Our target was a DUF5675 family protein from Hallella.

Target sequence: MQLTLQRYFFSDNYTLGRLYSGNHLICETLEPPSSHLNKHNPLRLIRKAKADGKRAIPKGVYELVMSYSPRFGKRYPRLHGVPGYEGILIHPGNYPADTKGCILPGWNRHPGMVSGSIAATAEIIGIAERAAAWGEKLTLKVVEEHYERSEYFDEVA

Starting minibinder: MKNFEIPYMSPMDFMAEVEAEAKKKGLSLNEALKLMGELMKGVVEKAKKSGYSDEKIALVADIAEDYYKDYAVMIAMKKEEEKQ

The two are predicted to dock like this:
């Protein structure tokens, strides 16, 4: 089973996306500013983009696994194999300040935030738990809508 | 991006404060939900008394309702956990 996170809004302060199962919109997402890189870019470039501050994870396909978080004292969906990052979760949050790279699900009803993040997280947890119960692998595909700016970071490399 | 002038806590931080107060007072889950509703009404009433435009008051009310609904989901999840 594959979920798709399609990023559709980019700013210096945050990134908004839409999370899909096939054609079904589950929720929107809030992330830090995008580097516009993908997971196959050189690790040094990914680290350099992150070193300028909080940064959304590279584009790519990542396995989602329910994982205990000592930070939150709860199990959340965790992304595996994110180059240059550790402990990337999908967890509740409303604002850019609530994430350094984790994905905050909810609804962008007002500028600079998502609402209903607990409910949206619970829905994603339900999907992940059902996949695990059936022995089905769950992946998250991270892509960007209408972005043609990866050359900015190539020039810095 | 429009700046929201009323400070926001994250939903997790705000709900943790409500839960701490509920625990201190020995409130049930339903009583904690009622407390959250009363606090959200207070936020809206403060906005009405703060000289805000009707548009800004509606924005505050919409956000307050979203927090209440999200808290209600958390309460429902906790009730389900208690059955297990």
């Amino acid at each position: 089973m594959q979920l798709t996170l399609q990023r559709y809004f980019f700013s210096d302060n945050y990134t908004l996306g839409r999370l899909y199962s096939g054609n079904h919109l589950i929720c929107e997402t809030l992330e830090p500013p995008s580097s516009h890189l993908n997971k196959h870019n050189p690790l040094r470039l990914i680290r350099k983009a992150k070193a300028d501050g909080k940064r959304a994870i590279p584009k790519g396909v990542y396995e989602l696994v329910m994982s205990y978080s000592p930070r939150f004292g709860k199990r959340y969906p965790r992304l595996h194999g994110v180059p240059g990052y550790e402990g990337i979760l999908i967890h509740p949050g409303n604002y850019p300040a609530d994430t350094k790279g984790c994905i905050l699900p909810g609804w962008n009803r007002h500028p600079g935030m998502v609402s209903g993040s607990i409910a949206a997280t619970a829905e994603i947890i339900g999907i992940a738990e059902r996949a695990a119960a059936w022995g089905e692998k769950l992946t998250l595909k991270v892509v960007e809508e209408h972005y043609e700016r990866s050359e900015y970071f190539d020039e810095v490399a | 991006m429009k700046n929201f002038e009323i400070p926001y806590m994250s939903p997790m931080d705000f709900m943790a404060e409500v839960e701490a107060e509920a625990k201190k007072k020995g409130l049930s889950l339903n009583e904690a939900l009622k407390l959250m509703g009363e606090l959200m009404k207070g936020v809206v009433e403060k906005a009405k008394k703060s000289g805000y435009s009707d548009e800004k008051i509606a924005l505050v009310a919409d956000i307050a309702e979203d927090y209440y609904k999200d808290y209600a989901v958390m309460i429902a999840m906790k009730k389900e956990e208690e059955k297990q």

Every structure and binding outcome here was predicted by computer, and none was measured in an assay.

## Design 1

We began with two binder mutations, Phe4 to Gln in a loop and Ile57 to Thr in helix 3. The starting binder could not be placed reliably on the target, so neither old residue had known partners.

We tried the pair, and predicted binding rose, giving us a new incumbent, the best design so far. Neither new residue kept in touch with the target, so contacts did not explain the gain, and we could not divide the credit.

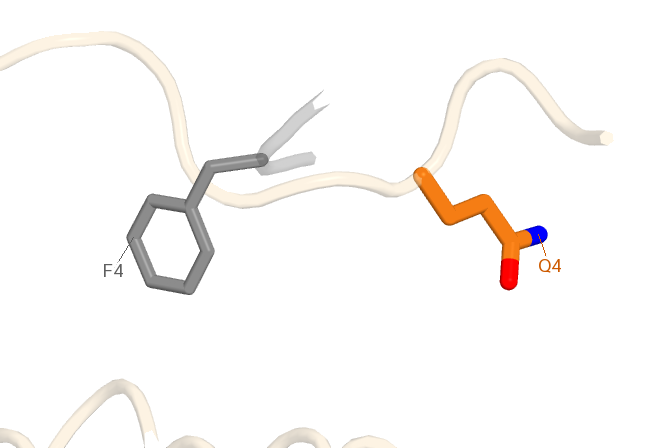
Phe4 to Gln, with the old binder laid onto the new pose, the old side chain gray and the new one orange; target residues would be blue, but none is close enough to draw. Throughout, dashed lines are the polar contacts of just the one model drawn; the discussion ignores those that don't recur across predictions.

## Design 2

Next came Met74 to Tyr, in the binder's helix 3. The methionine had rested against the target's Ile118.

Carrying the tyrosine, the modelled complex appeared more stable than the incumbent, and the mutation stayed. Tyr74 still met Ile118 and also reached the target's Ala122. A broad ring probably covered this nonpolar helix face better than a slender methionine.

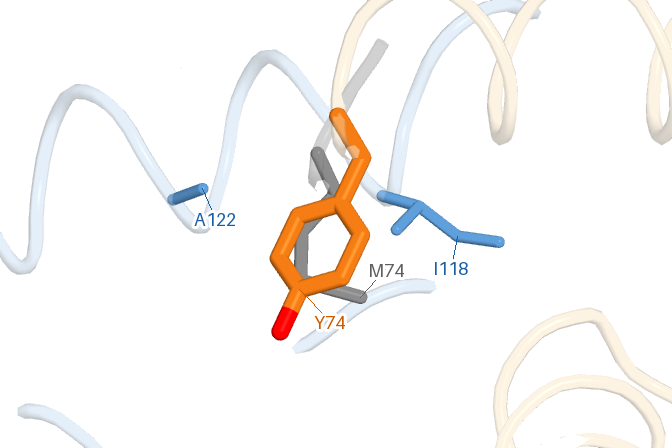
Met74 to Tyr, with the target's Ile118 and Ala122.

## Design 3

This design combined Tyr8 to Phe with Met15 to Arg. Tyr8, in a binder loop, had lain against the target's Tyr95 and Asp98, hydrogen bonding to the aspartate. Met15, in helix 1, had touched the target's Ile118.

Once both mutations were made, the predicted interaction was severely undermined, and we dropped them. No reliable pose remained. Losing the hydroxyl could have hurt, as could putting a charge beside a greasy isoleucine.

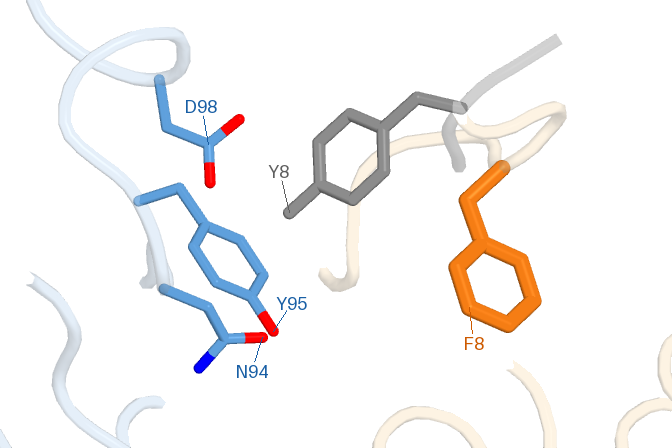
Tyr8 to Phe, laid onto the earlier design's pose, with the target's Asn94, Tyr95 and Asp98.

## Design 4

Glu19, in the binder's helix 1, had formed a salt bridge with the target's Lys74. We tried Glu19 to Asp.

Binding dropped sharply, per the model, and the incumbent stood. The variant found no dependable position on the target. Aspartate kept the charge but was a carbon shorter, so it may have failed to reach the lysine.

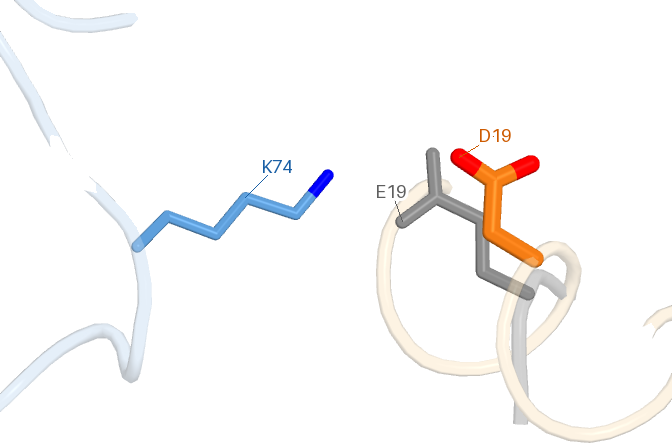
Glu19 to Asp, laid onto the earlier design's pose, with the target's Lys74.

## Design 5

Here helix 3 received Asp62 to Glu and Asp70 to Met. Asp62 had only grazed the target's His110. Asp70 had nestled against the target's Gly116 and Ile118, hydrogen bonding to the backbone of Ser117, Ile118 and Ala119.

Carrying both, the predicted complex appeared far less stable than the incumbent, and the pair was discarded. The pose became uncertain. Asp70 had seemed to cap the start of a target helix, where exposed backbone NH groups welcome a carboxylate. Methionine could not do that job, though Glu62 may have shared the blame.

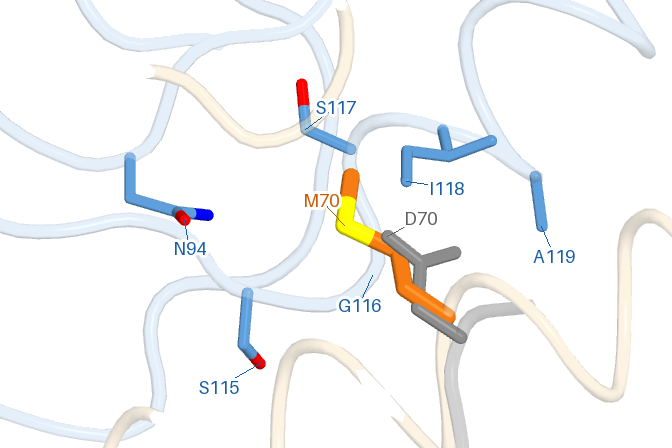
Asp70 to Met, laid onto the earlier design's pose, with the target's Asn94 and Ser115 through Ala119.

## Design 6

We then paired Ser10 to Asp, in the binder's loop, with Asp66 to Glu, in helix 3. Ser10 had brushed the target's Asp98, and Asp66 had brushed its Arg109 and Ser115.

Once these were made, the computed interaction was badly weakened, so neither was kept. There was no trustworthy pose to inspect. Asp10 might have repelled the target's Asp98, or Glu66 might have been too long for its site.

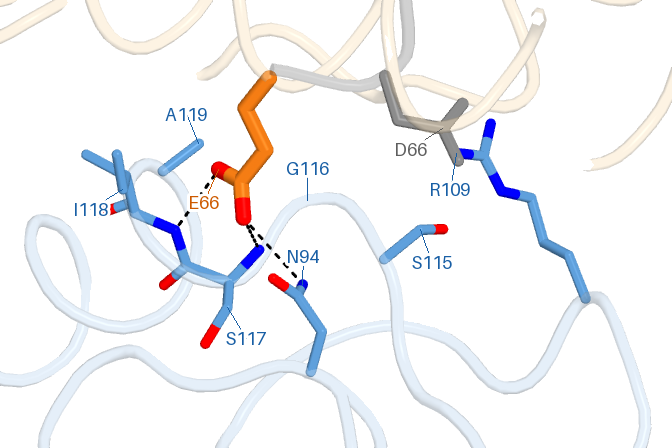
Asp66 to Glu, with the target's Asn94, Arg109 and Ser115 through Ala119.

## Design 7

Back in the binder's loop, we tried Tyr8 to Ser, replacing the residue that had engaged the target's Tyr95 and Asp98.

Predicted binding fell, and tyrosine stayed. Ser8 made no lasting contact, and the pose shifted. The binder's Asp62 gained bonds to the target's Arg109 and His110, but packing on its Pro92, Ala122 and Glu123 was lost. A hydroxyl without the ring's reach and surface was apparently not enough.

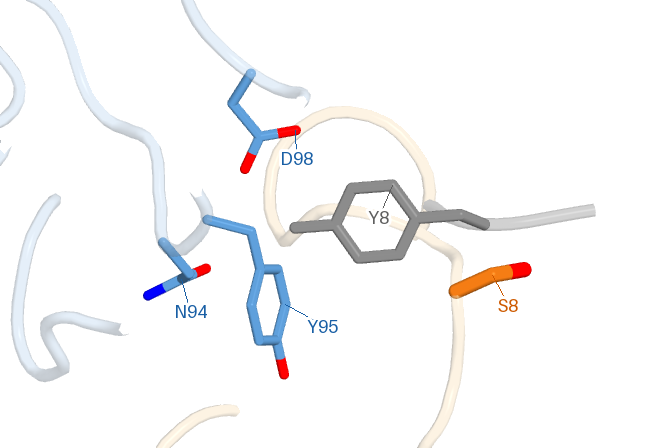
Tyr8 to Ser, with the target's Asn94, Tyr95 and Asp98.

## Design 8

The next mutation was Glu19 to Asn, again at the binder's salt bridge to the target's Lys74.

Carrying asparagine, the modelled complex appeared much less stable than the incumbent, which we kept. Again the binder could not be placed with confidence. Both replacements were shorter than glutamate and fared badly with or without a charge, which suggested that length mattered. Both also suit helices less well.

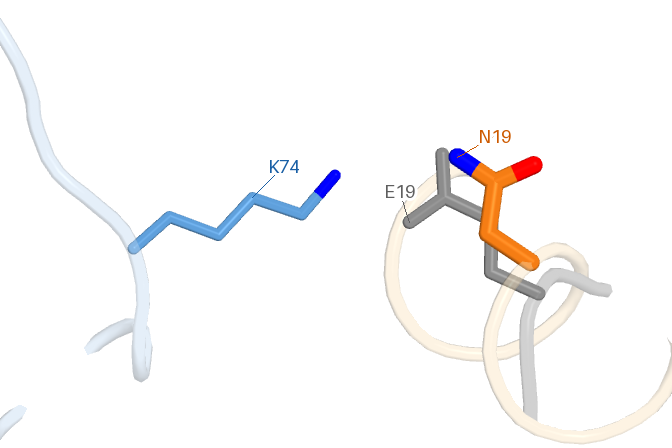
Glu19 to Asn, laid onto the earlier design's pose, with the target's Lys74.

## Design 9

Now consider Lys79 to Leu, in the binder's helix 3. The lysine had had no persistent partner on the target.

Once this mutation was made, the predicted interaction was greatly strengthened, and the design became the incumbent. Leu79 did not engage the target either. Elsewhere, the binder's Tyr8 gained packing and a hydrogen bond with the target's Asn94, and Met15 reached its Pro92. Tyr67 lost its bond to Asn94, and some packing on the target's Ala119 and Ala122 disappeared. Leucine may have steadied the binder's own fold, but the contacts gave no direct explanation.

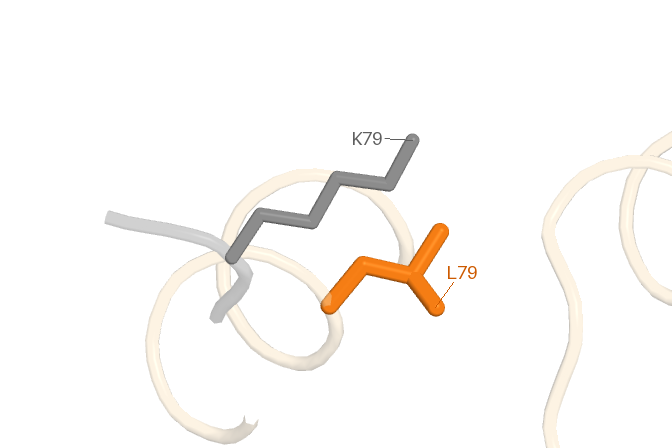
Lys79 to Leu, with the old binder laid onto the new pose and no target residue close enough to draw.

## Design 10

By now the binder's Asp66 sat against the target's His110 and hydrogen bonded to its Ser115. We tried Asp66 to Ser.

Binding dropped steeply, per the model, and we kept aspartate. Ser66 merely skimmed the target's Ser115 and Gly116. The binder's Leu59 and Asp62 picked up contacts around His110, while Ile63 left that histidine and Tyr67 left the target's Asn94 and Tyr95. Taken with the earlier glutamate design, this suggested a site that needed both aspartate's carboxylate and its particular length.

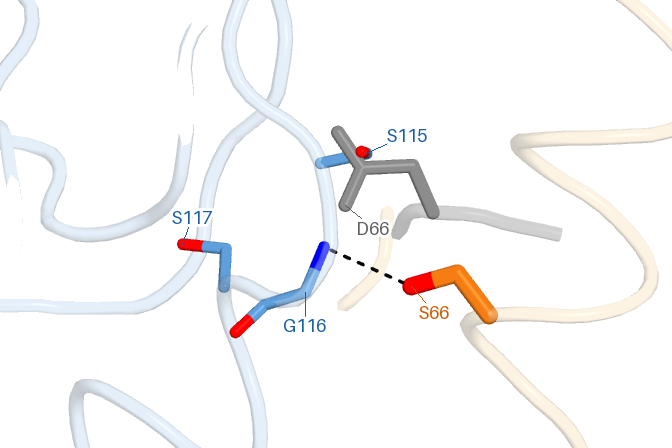
Asp66 to Ser, with the old binder laid onto the new pose, showing the target's Ser115, Gly116 and Ser117.

## Design 11

Two binder prolines changed together, Pro7 to Leu in the loop and Pro11 to Met in helix 1. Pro7 had made no regular contact, whereas Pro11 had lain against the target's Pro92, Gly93, Asn94 and Ile118.

Carrying both, the predicted complex appeared more stable than the incumbent and replaced it. The pose shifted. Leu7 made a backbone hydrogen bond to the target's Tyr95, while Met11 made one to Asn94 and still touched Ile118. The binder's Asp62 gained a salt bridge to the target's Arg109 and a hydrogen bond to His110, although Tyr8 gave up its bonds to Asn94 and Asp98.

Proline has no backbone NH and restricts the chain, so these swaps plausibly freed the segment to pair with the target's loop. Neither was tested alone.

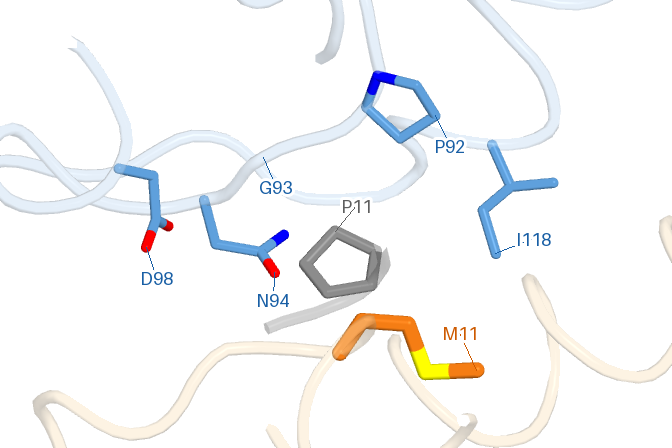
Pro11 to Met, with the target's Pro92, Gly93, Asn94, Asp98 and Ile118.

## Design 12

We next made Tyr8 to Phe alongside Tyr67 to Leu, in helix 3. These binder rings had rested on the target's Tyr95 and Asn94, respectively.

Once both were replaced, the modelled interaction was heavily undermined, and the incumbent stood. Phe8 lost steady contact, and Leu67 hardly reached Asn94. In the shifted pose, the binder's Met12 met the target's Phe72 and Tyr76, and Glu19 bridged to its Lys74, but the bonds from Leu7 to Tyr95 and Asp66 to Ser115 vanished. One or both tyrosines probably held the binder in register.

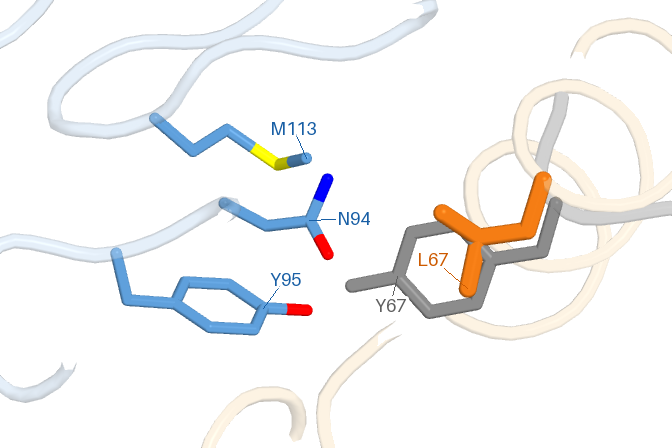
Tyr67 to Leu, with the target's Asn94, Tyr95 and Met113.

## Design 13

Then we tried Asp70 to Glu, at the binder residue that touched the target's Gly116 and Ile118 and bonded to the backbone of Ser117 through Ala119.

Predicted binding fell a long way, and the mutation was dropped. Glu70 retained all those contacts, and Tyr67 even regained its bond to the target's Asn94. But the binder's Asp62 lost its bonds to the target's Arg109 and His110, and Asp66 lost its bond to Ser115. The extra carbon probably preserved the cap at the cost of displacing the rest of helix 3.

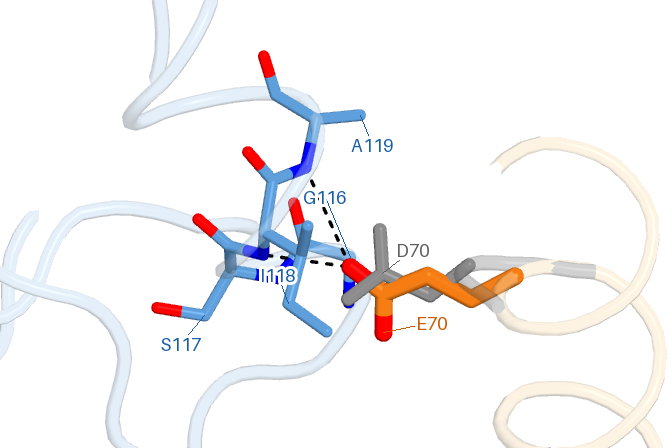
Asp70 to Glu, with the target's Gly116 through Ala119.

## Design 14

This design joined Ser10 to Met with Tyr67 to Leu. Both old binder residues had pressed against the target's Asn94.

Carrying the pair, the computed complex appeared far less stable than the incumbent, so we set it aside. No convincing pose emerged. Surrounding a polar asparagine with greasy side chains may have been costly. Leu67 had now appeared in two poor designs, though never alone.

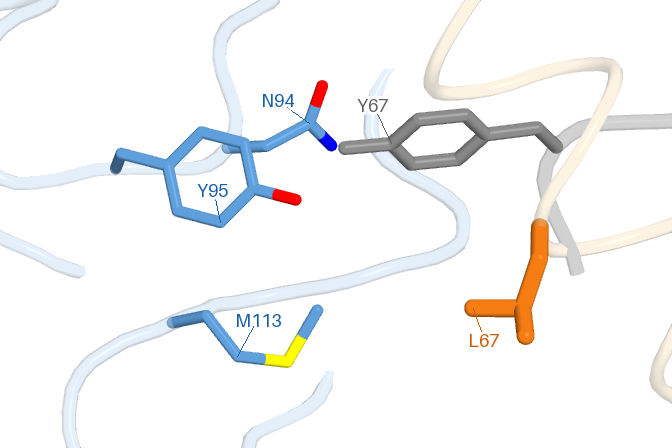
Tyr67 to Leu, with the target's Asn94, Tyr95 and Met113.

## Design 15

Here the mutations were Leu7 to Met and Asp70 to Gln. The binder's Leu7 had bonded through its backbone to the target's Tyr95, and Asp70 had held the backbone of Ser117 through Ala119.

Once both were made, the predicted interaction was much weakened, and neither was kept. The pose moved, and Met7 lost contact. Gln70 still bonded to the target's Ile118 and Ala119 but not Ser117. The binder's Asp62 lost its salt bridge to the target's Arg109, and Asp66 let go of Arg109 and Ser115. This echoed the glutamate result, again suggesting excess length at position 70, although Met7 may have contributed.

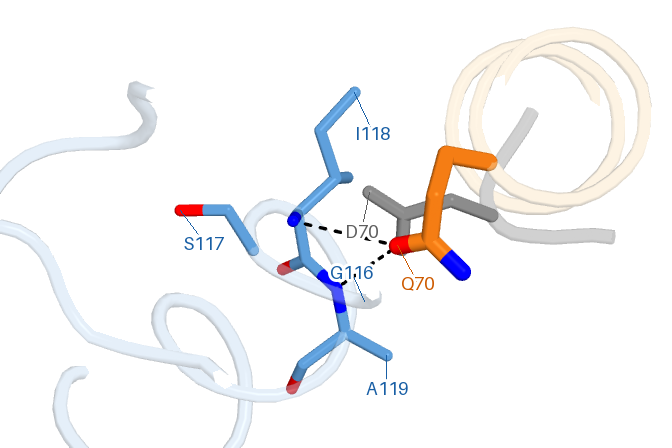
Asp70 to Gln, with the target's Gly116 through Ala119.

## What the predictions favored

The best binder was design 11, carrying Phe4 to Gln, Pro7 to Leu, Pro11 to Met, Ile57 to Thr, Met74 to Tyr and Lys79 to Leu. It had a confidently modelled interface and was predicted to bind far better than the start.

Final sequence: MKNQEILYMSMMDFMAEVEAEAKKKGLSLNEALKLMGELMKGVVEKAKKSGYSDEKTALVADIAEDYYKDYAVYIAMKLEEEKQ

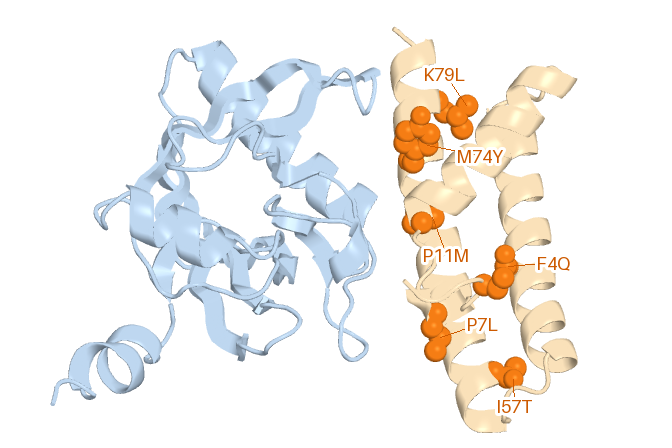
The whole final complex, with the target pale blue, the binder pale orange and the side chains that differ from the start as orange spheres.

The predictions favored short acidic side chains along the binder's helix 3. Asp70 held the target's backbone at Ser117 through Ala119, Asp66 engaged Arg109 and Ser115, and Asp62 engaged Arg109 and His110. Around them, the models favored nonpolar cover: the binder's Leu59 and Ile63 on the target's His110, Met11, Met12 and Tyr74 on Ile118, Val73 on Ala119, and Met77 on Ala122.

At the target's Asn94 and Tyr95, they favored tyrosines at binder positions 8 and 67, a small serine at 10, and proline-free backbone at 7 and 11, though much of that evidence came from paired mutations. Away from the target, leucine was preferred to lysine at 79.

The predictions argued against lengthening Asp70, shrinking Asp66 or Tyr8, and shortening Glu19, even though its salt bridge was absent from the final pose. Keeping the right charge was not enough when the side chain had the wrong length.